Biochemist: Which surface does this binder cover? The target is an Rrf2 family transcriptional regulator from Verrucomicrobiota, and the binder is a 90-residue minibinder. The sequences come first, so that residue numbers mean something.
Target sequence: MRISRRAEYALRALLLIARDQEEKIHQIQELSERGNIPVKFLEQILLHLRNEGLLSSKRGVGGGYSLRKRPSDIAVLDIVELLDGPIAPLPCALERSADPCGCPDPLHCPLRPLMQQTREMIRDLFSSKTLQDLLDESRGEHALAFEI
Starting binder sequence: DADLRRLFRRAARAFRRYLRRRGFRRSRPRTRRARRRRRERLALEFAAFLQDYLEEQGVDDEELHRLMNLLVDRFERRLRRRARRRRRRR

Structural biologist: It covers a largely helical patch with a basic character. The target offers Arg5, Arg6 and Tyr9 at one side, Phe41 in the middle, Lys40 and Pro38 at another edge, and Gln44, His48 and Asn51 along a helix. The binder meets it with helices 2 and 3. On helix 2, Glu45 pairs with the target's Arg6, while Asp52 and Glu55 pair with its Arg5. On helix 3, Asp73 and Glu76 pair with its Lys40. No binding has been measured here: the structures and the affinity verdicts alike are computed predictions.

Biochemist: The first candidate carries L7A on helix 1, A48Q on helix 2 and D73E on helix 3. How does it compare with the start?

Structural biologist: Predicted affinity is about the same, so the start remains the best design so far. Binder Ala48 only touches the target's Phe41; Gln48 keeps that contact and also hydrogen-bonds to the backbone of Arg5 and Arg6. Glu73 still lies against Lys40 but loses the salt bridge Asp73 made. Residue 7 has no steady contact either way. Perhaps the gain at 48 and the loss at 73 offset each other.

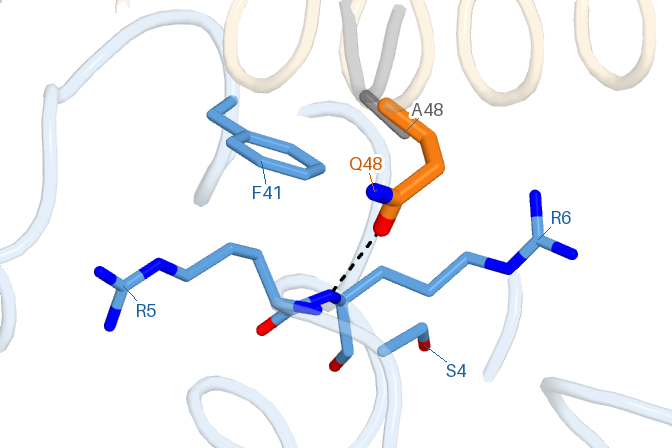
Close-up of A48Q, with the old side chain in gray, the new one in orange and the target's Ser4, Arg5, Arg6 and Phe41 in blue. In every panel, a dashed line is a polar contact in that particular model; a bond that most other predictions lack is treated as absent in the text.

Biochemist: From the start again, take three replacements on helix 2: L44A, D52R and E55D. One trims a hydrophobic residue, one reverses a charge, and one shortens an acid.

Structural biologist: This is a much poorer predicted binder, and it is set aside. Leu44 had covered the target's Gln44, Ile45 and His48, while Asp52 and Glu55 both paired with Arg5. The model no longer places the binder reliably, so the new contacts can't be read. Arg52 would put positive charge near Arg5, a likely source of repulsion, though the three effects can't be separated.

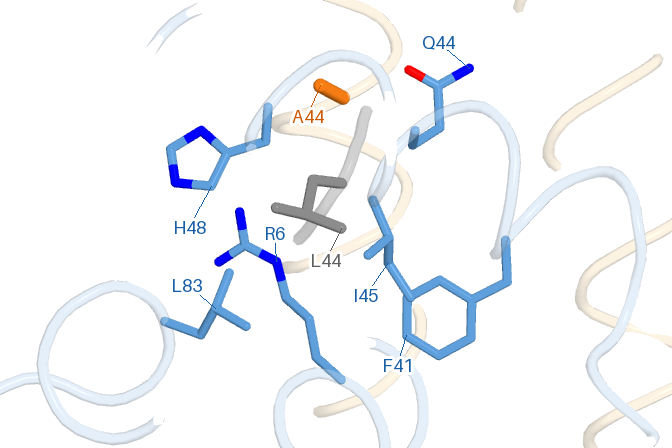
Close-up of L44A, with the target's Arg6, Phe41, Gln44, Ile45, His48 and Leu83.

Biochemist: Now E40Q on helix 2, with D73E and R87A on helix 3?

Structural biologist: No real change in computed binding, and the start stays in place. Gln40 does what Glu40 did, lying against the target's Leu47 and hydrogen-bonding to Asn51. That suggests the negative charge isn't essential at 40. Glu73 makes only faint contact with Lys40, and residue 87 has no steady partner before or after.

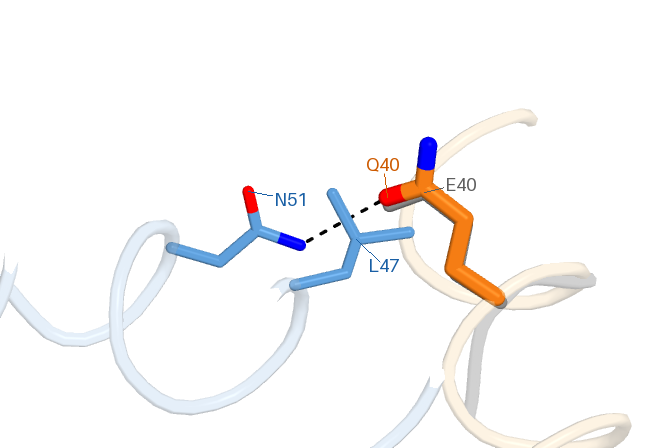
Close-up of E40Q, with the target's Leu47 and Asn51.

Biochemist: The next candidate has R41A and E45I on helix 2, plus H65Q on helix 3.

Structural biologist: Predicted affinity decreases sharply, so none of these is kept. Arg41 had hydrogen-bonded to the target's His48, Glu45 had paired with Arg6, and His65 had rested on Asn36, Ile37 and Pro38. The binding pose is now uncertain. Ile45 can't replace a salt bridge to Arg6, which probably hurts, but the other two replacements may share the blame.

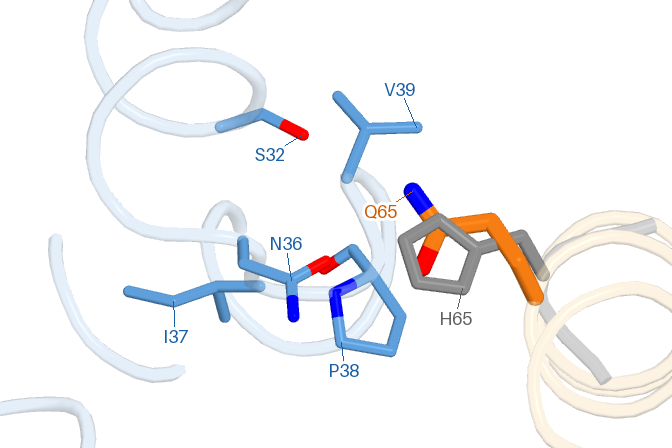
Close-up of H65Q, with the target's Ser32, Asn36, Ile37, Pro38 and Val39.

Biochemist: What if Leu44 becomes aromatic? The candidate is L44Y on helix 2, with H65Q and E76T on helix 3.

Structural biologist: It is a poorer predicted binder, though not a collapse, and the start is retained. Tyr44 keeps Leu44's contacts and adds the target's Arg6. Gln65 hydrogen-bonds to Asn36 and still touches Pro38, but loses Ile37. Thr76 gives up Glu76's salt bridge to Lys40 and its hydrogen bond to Gln44. Arg41 also loses its hydrogen bond to His48. Losing the acid at 76 may contribute, but the trio doesn't isolate it.

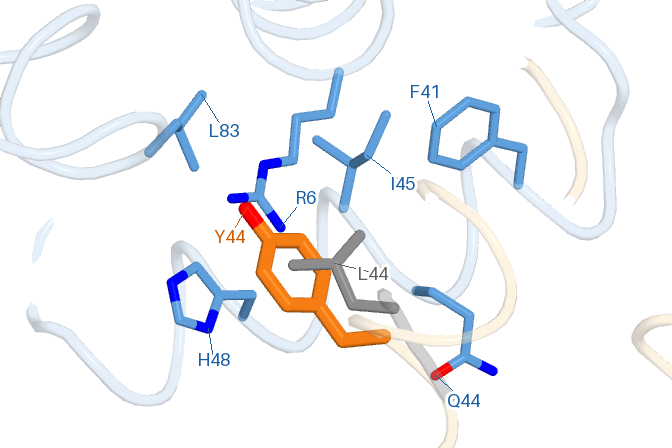
Close-up of L44Y, with the target's Arg6, Phe41, Gln44, Ile45, His48 and Leu83.

Biochemist: Three helix 2 positions turn hydrophobic in the following candidate: R37L, A48I and E55W.

Structural biologist: Computed binding goes down by a large margin, and the start stands. Arg37 had packed against the target's Asn51, Ala48 against Phe41, and Glu55 had paired with Arg5. No dependable arrangement replaces them. Trp55 carries no charge to answer Arg5, a plausible part of the loss, but not a proven one.

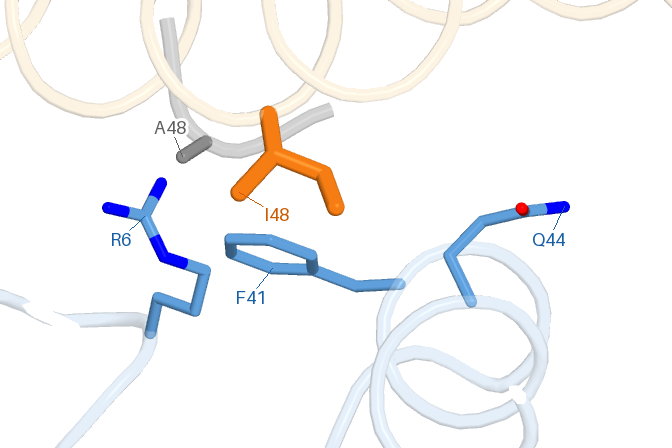
Close-up of A48I, with the target's Arg6, Phe41 and Gln44.

Biochemist: How about A48N and Q51G on helix 2, with H65D on helix 3?

Structural biologist: Predicted affinity is roughly level with the start, which remains the reference. Asn48 hydrogen-bonds to the backbone of the target's Arg6, though it leaves Phe41. Gly51 gives up nearly everything Gln51 had: its contacts with Tyr9 and Phe41, its hydrogen bond to Tyr9, and most of its touch on Arg5. Asp65 keeps only Pro38. Glu76 also loses its salt bridge to Lys40. With so much lost, the level result isn't fully explained; the new polar contact at 48 may compensate.

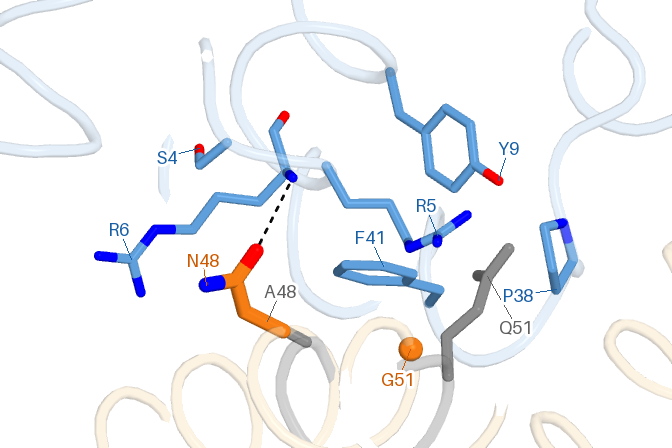
Close-up of A48N and Q51G, with the target's Ser4, Arg5, Arg6, Tyr9, Pro38 and Phe41.

Biochemist: Next, R37E, E40A and A48Q, all on helix 2.

Structural biologist: This one is a far poorer predicted binder and isn't carried forward. Arg37 and Glu40 had both engaged the target's Asn51, with Glu40 also on Leu47. Ala40 is too small and nonpolar to hydrogen-bond through its side chain, a probable cost, while R37E reverses a charge. A48Q was harmless in earlier company, so the trouble more likely lies with the other two.

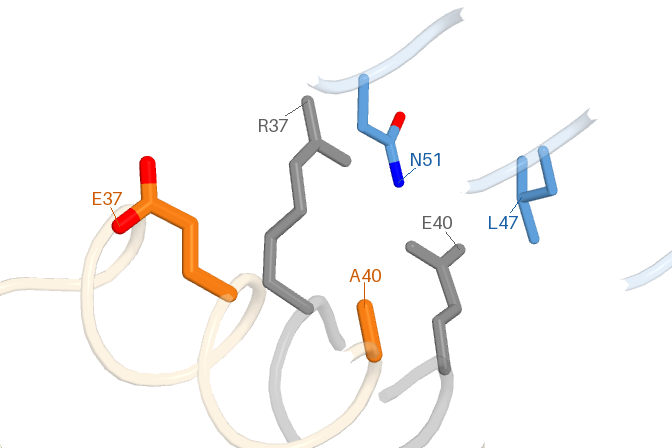
R37E and E40A laid onto the earlier design's pose, with the target's Leu47 and Asn51.

Biochemist: Then A48I and Q51I on helix 2, with N69Y on helix 3?

Structural biologist: Predicted affinity is much lower, and the start holds. Gln51 had touched the target's Arg5, Tyr9 and Phe41; Asn69 had hydrogen-bonded to the backbone of Lys40. The new pose can't be trusted. Since Gly51 was tolerated, lost Gln51 contacts alone are a weak explanation. The bulk of the new side chains may be the problem.

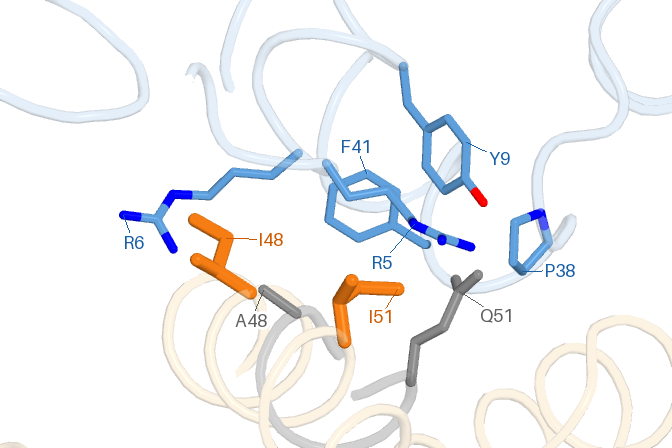
Close-up of A48I and Q51I, with the target's Arg5, Arg6, Tyr9, Pro38 and Phe41.

Biochemist: And R41Q, A43R and E55R, again on helix 2?

Structural biologist: A steep drop in computed binding, so the start is unchanged. Arg41 had worked against the target's His48, Ala43 against Gln44, and Glu55 had paired with Arg5. Arg55 would swap that attraction for probable repulsion. Whether Gln41 or the bulky Arg43 adds to the damage is unclear.

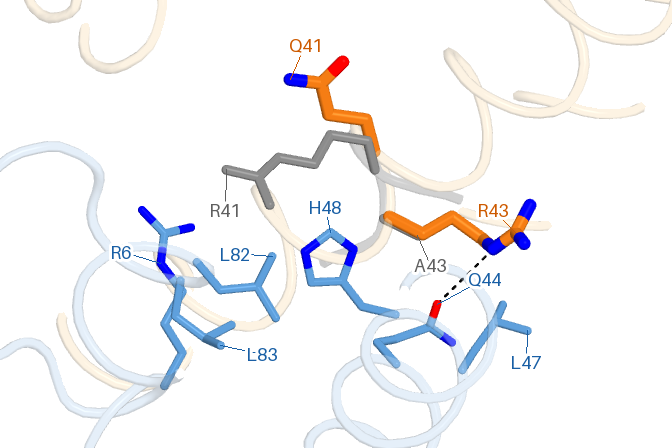
Close-up of R41Q and A43R, with the target's Arg6, Gln44, Leu47, His48, Leu82 and Leu83.

Biochemist: The next candidate pairs R37N and E55K on helix 2 with D61A at helix 3.

Structural biologist: It is predicted to bind far more weakly than the start, which is kept. Arg37 had packed on the target's Asn51 and Glu55 had paired with Arg5, whereas Asp61 had no steady contact. Lys55 again sets positive against positive, the simplest suspect, although the combination can't prove it.

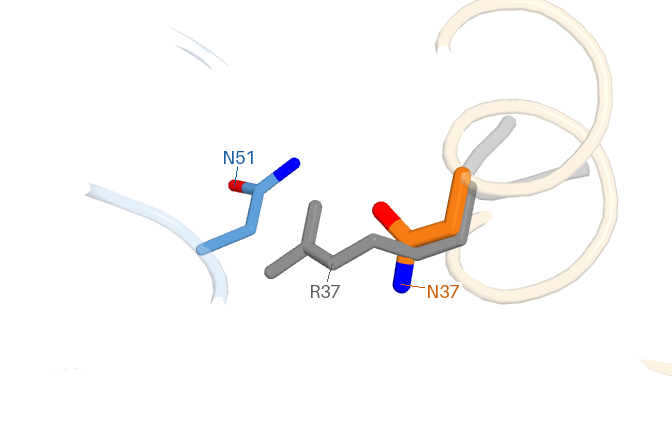
R37N laid onto the earlier design's pose, with the target's Asn51.

Biochemist: Does a gentler swap at 41 fare differently? This candidate has E40S, R41K and E55K on helix 2.

Structural biologist: Once more, predicted affinity falls heavily, and nothing is adopted. Glu40 had reached the target's Leu47 and Asn51, Arg41 had reached His48, and Glu55 had paired with Arg5. Lys41 keeps its charge, yet that doesn't rescue the design. Lys55 facing Arg5 is a likely contributor, so R41K can't be judged alone.

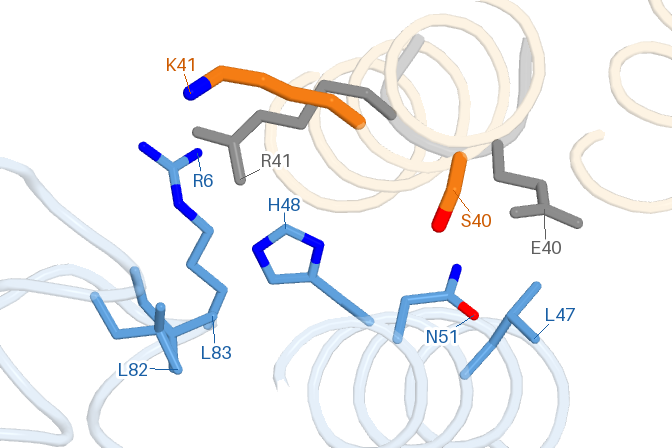
Close-up of E40S and R41K, with the target's Arg6, Leu47, His48, Asn51, Leu82 and Leu83.

Biochemist: Now E40F and Q51I on helix 2, plus E76M on helix 3.

Structural biologist: A much poorer predicted binder, and the start survives. Three polar side chains become hydrophobic. Glu40 had hydrogen-bonded to the target's Asn51, Gln51 to Tyr9, and Glu76 to Gln44 while pairing with Lys40. Neither Phe40 nor Met76 can supply those polar contacts, which probably matters, but no single replacement can be blamed.

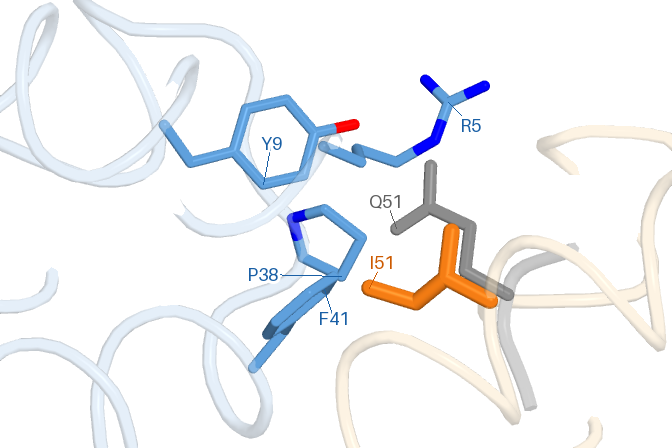
Q51I laid onto the earlier design's pose, with the target's Arg5, Tyr9, Pro38 and Phe41.

Biochemist: Next come E40Q, E45D and A48Q, all on helix 2.

Structural biologist: Predicted affinity increases, so all three are carried forward as the best design so far. Gln40 preserves the contacts with the target's Leu47 and Asn51, and Asp45 preserves the salt bridge to Arg6. Gln48 again hydrogen-bonds to the backbone of Arg5 and Arg6 while touching Phe41. Leu44 gains Arg6, though Arg41 loses its hydrogen bond to His48. The added polar contacts at 48 may help, but E40Q and A48Q each gave level results in other company, so the gain belongs to the set.

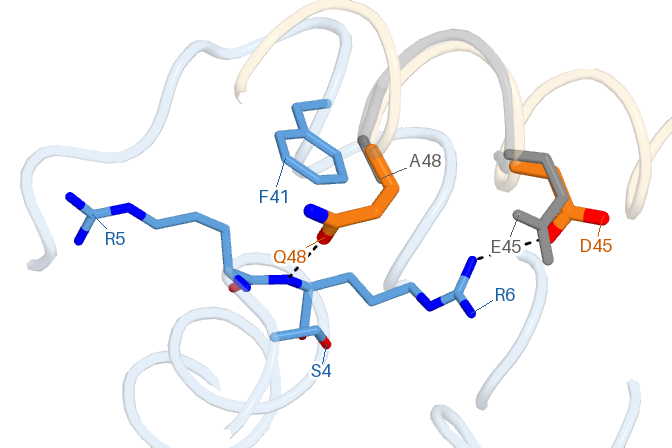
Close-up of E45D and A48Q, with the target's Ser4, Arg5, Arg6 and Phe41.

Biochemist: On that new background, try A47F, Q48G and E55Y on helix 2.

Structural biologist: Computed binding goes down drastically, and the Gln40, Asp45, Gln48 design stays the best so far. Ala47 had sat against the target's Phe41, Gln48 had held the backbone of Arg5 and Arg6, and Glu55 had paired with Arg5. Gly48 has no side chain to make those hydrogen bonds, and Tyr55 has no full charge for Arg5. Either could contribute, as could the bulk of Phe47.

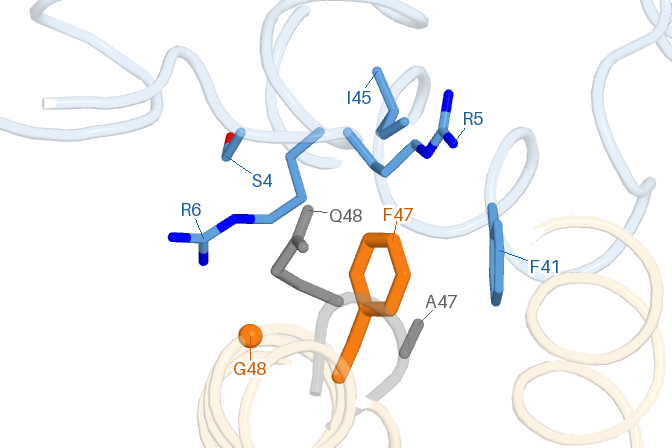
Close-up of A47F and Q48G, with the target's Ser4, Arg5, Arg6, Phe41 and Ile45.

Biochemist: Staying with that background, what about D61E, M68I and R80E on helix 3?

Structural biologist: This is a better predicted binder, and all three replacements are kept. Glu61 gains a hydrogen bond to the target's Asn36, where Asp61 made only slight contact. Ile68 keeps Pro38 but gives up Phe41, and residue 80 has no steady contact in either form. Asn69 gains Pro38, while Gln51 loses Tyr9 and His65 loses Ile37. The longer acid at 61 may help by reaching Asn36, but its share can't be separated from the others.

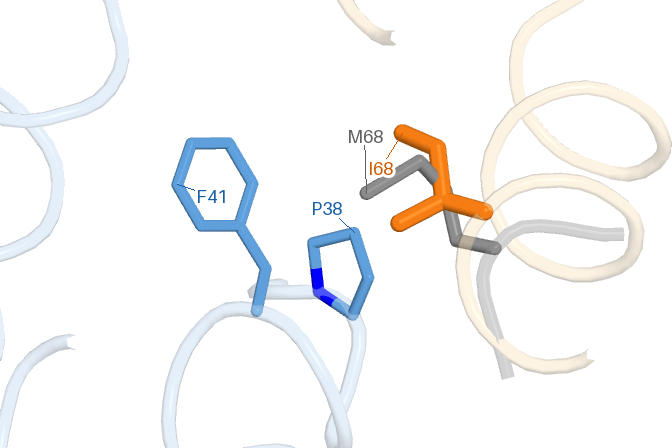
Close-up of M68I, with the target's Pro38 and Phe41.

Biochemist: So which design comes out on top overall?

Structural biologist: This one, with E40Q, E45D, A48Q, D61E, M68I and R80E together. It is a far better predicted binder than the start.
Final binder sequence: DADLRRLFRRAARAFRRYLRRRGFRRSRPRTRRARRRRRQRLALDFAQFLQDYLEEQGVDEEELHRLINLLVDRFERRLERRARRRRRRR

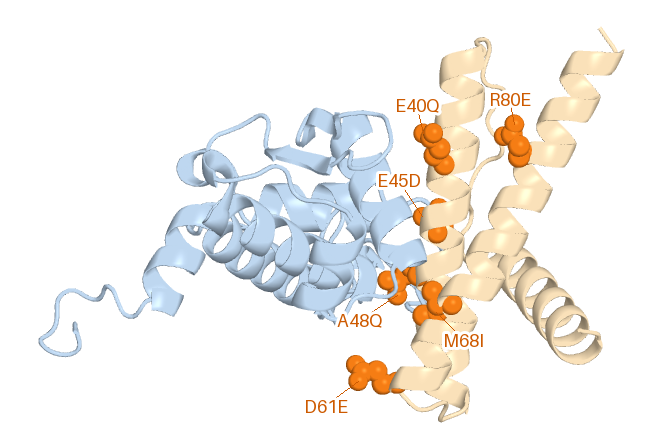
The whole final complex, with the target in pale blue, the binder in pale orange and the side chains that differ from the start as orange spheres.

Biochemist: What does this target want from a binder?

Structural biologist: The predictions favor acids facing its basic residues. Binder position 45 suits Asp or Glu against Arg6, and 55 suits Glu against Arg5: every candidate that changed Glu55 fell sharply, even with Asp, though always alongside other replacements. Acids at 52, 73 and 76 also fit. Position 73 accepts Asp or Glu, and 76 looks best left as Glu, near Lys40 and Gln44.

Along the helix 2 contact, position 40 wants a side chain that can hydrogen-bond to Asn51, and Gln serves as well as Glu. Arg37 and Arg41 are best kept, since every candidate that altered them did badly, though never on its own. Leu44 fits its mixed hydrophobic and polar surroundings, and small Ala suits 43 and 47. At 48, Gln is favored for reaching the backbone of Arg5 and Arg6, and Asn is tolerated.

On helix 3, Glu61 can engage Asn36, Ile68 can rest on Pro38, and Asn69 can hydrogen-bond to the backbone of Val39 and Lys40. Positions 51 and 65 seem more forgiving, since Gly51 and Asp65 appeared together without a net loss.

What to avoid is positive charge at 52 or 55, and hydrophobic replacements at 40, 45, 48, 51, 55 or 76. Those warnings come from combined replacements, so they are cautions rather than proven single effects.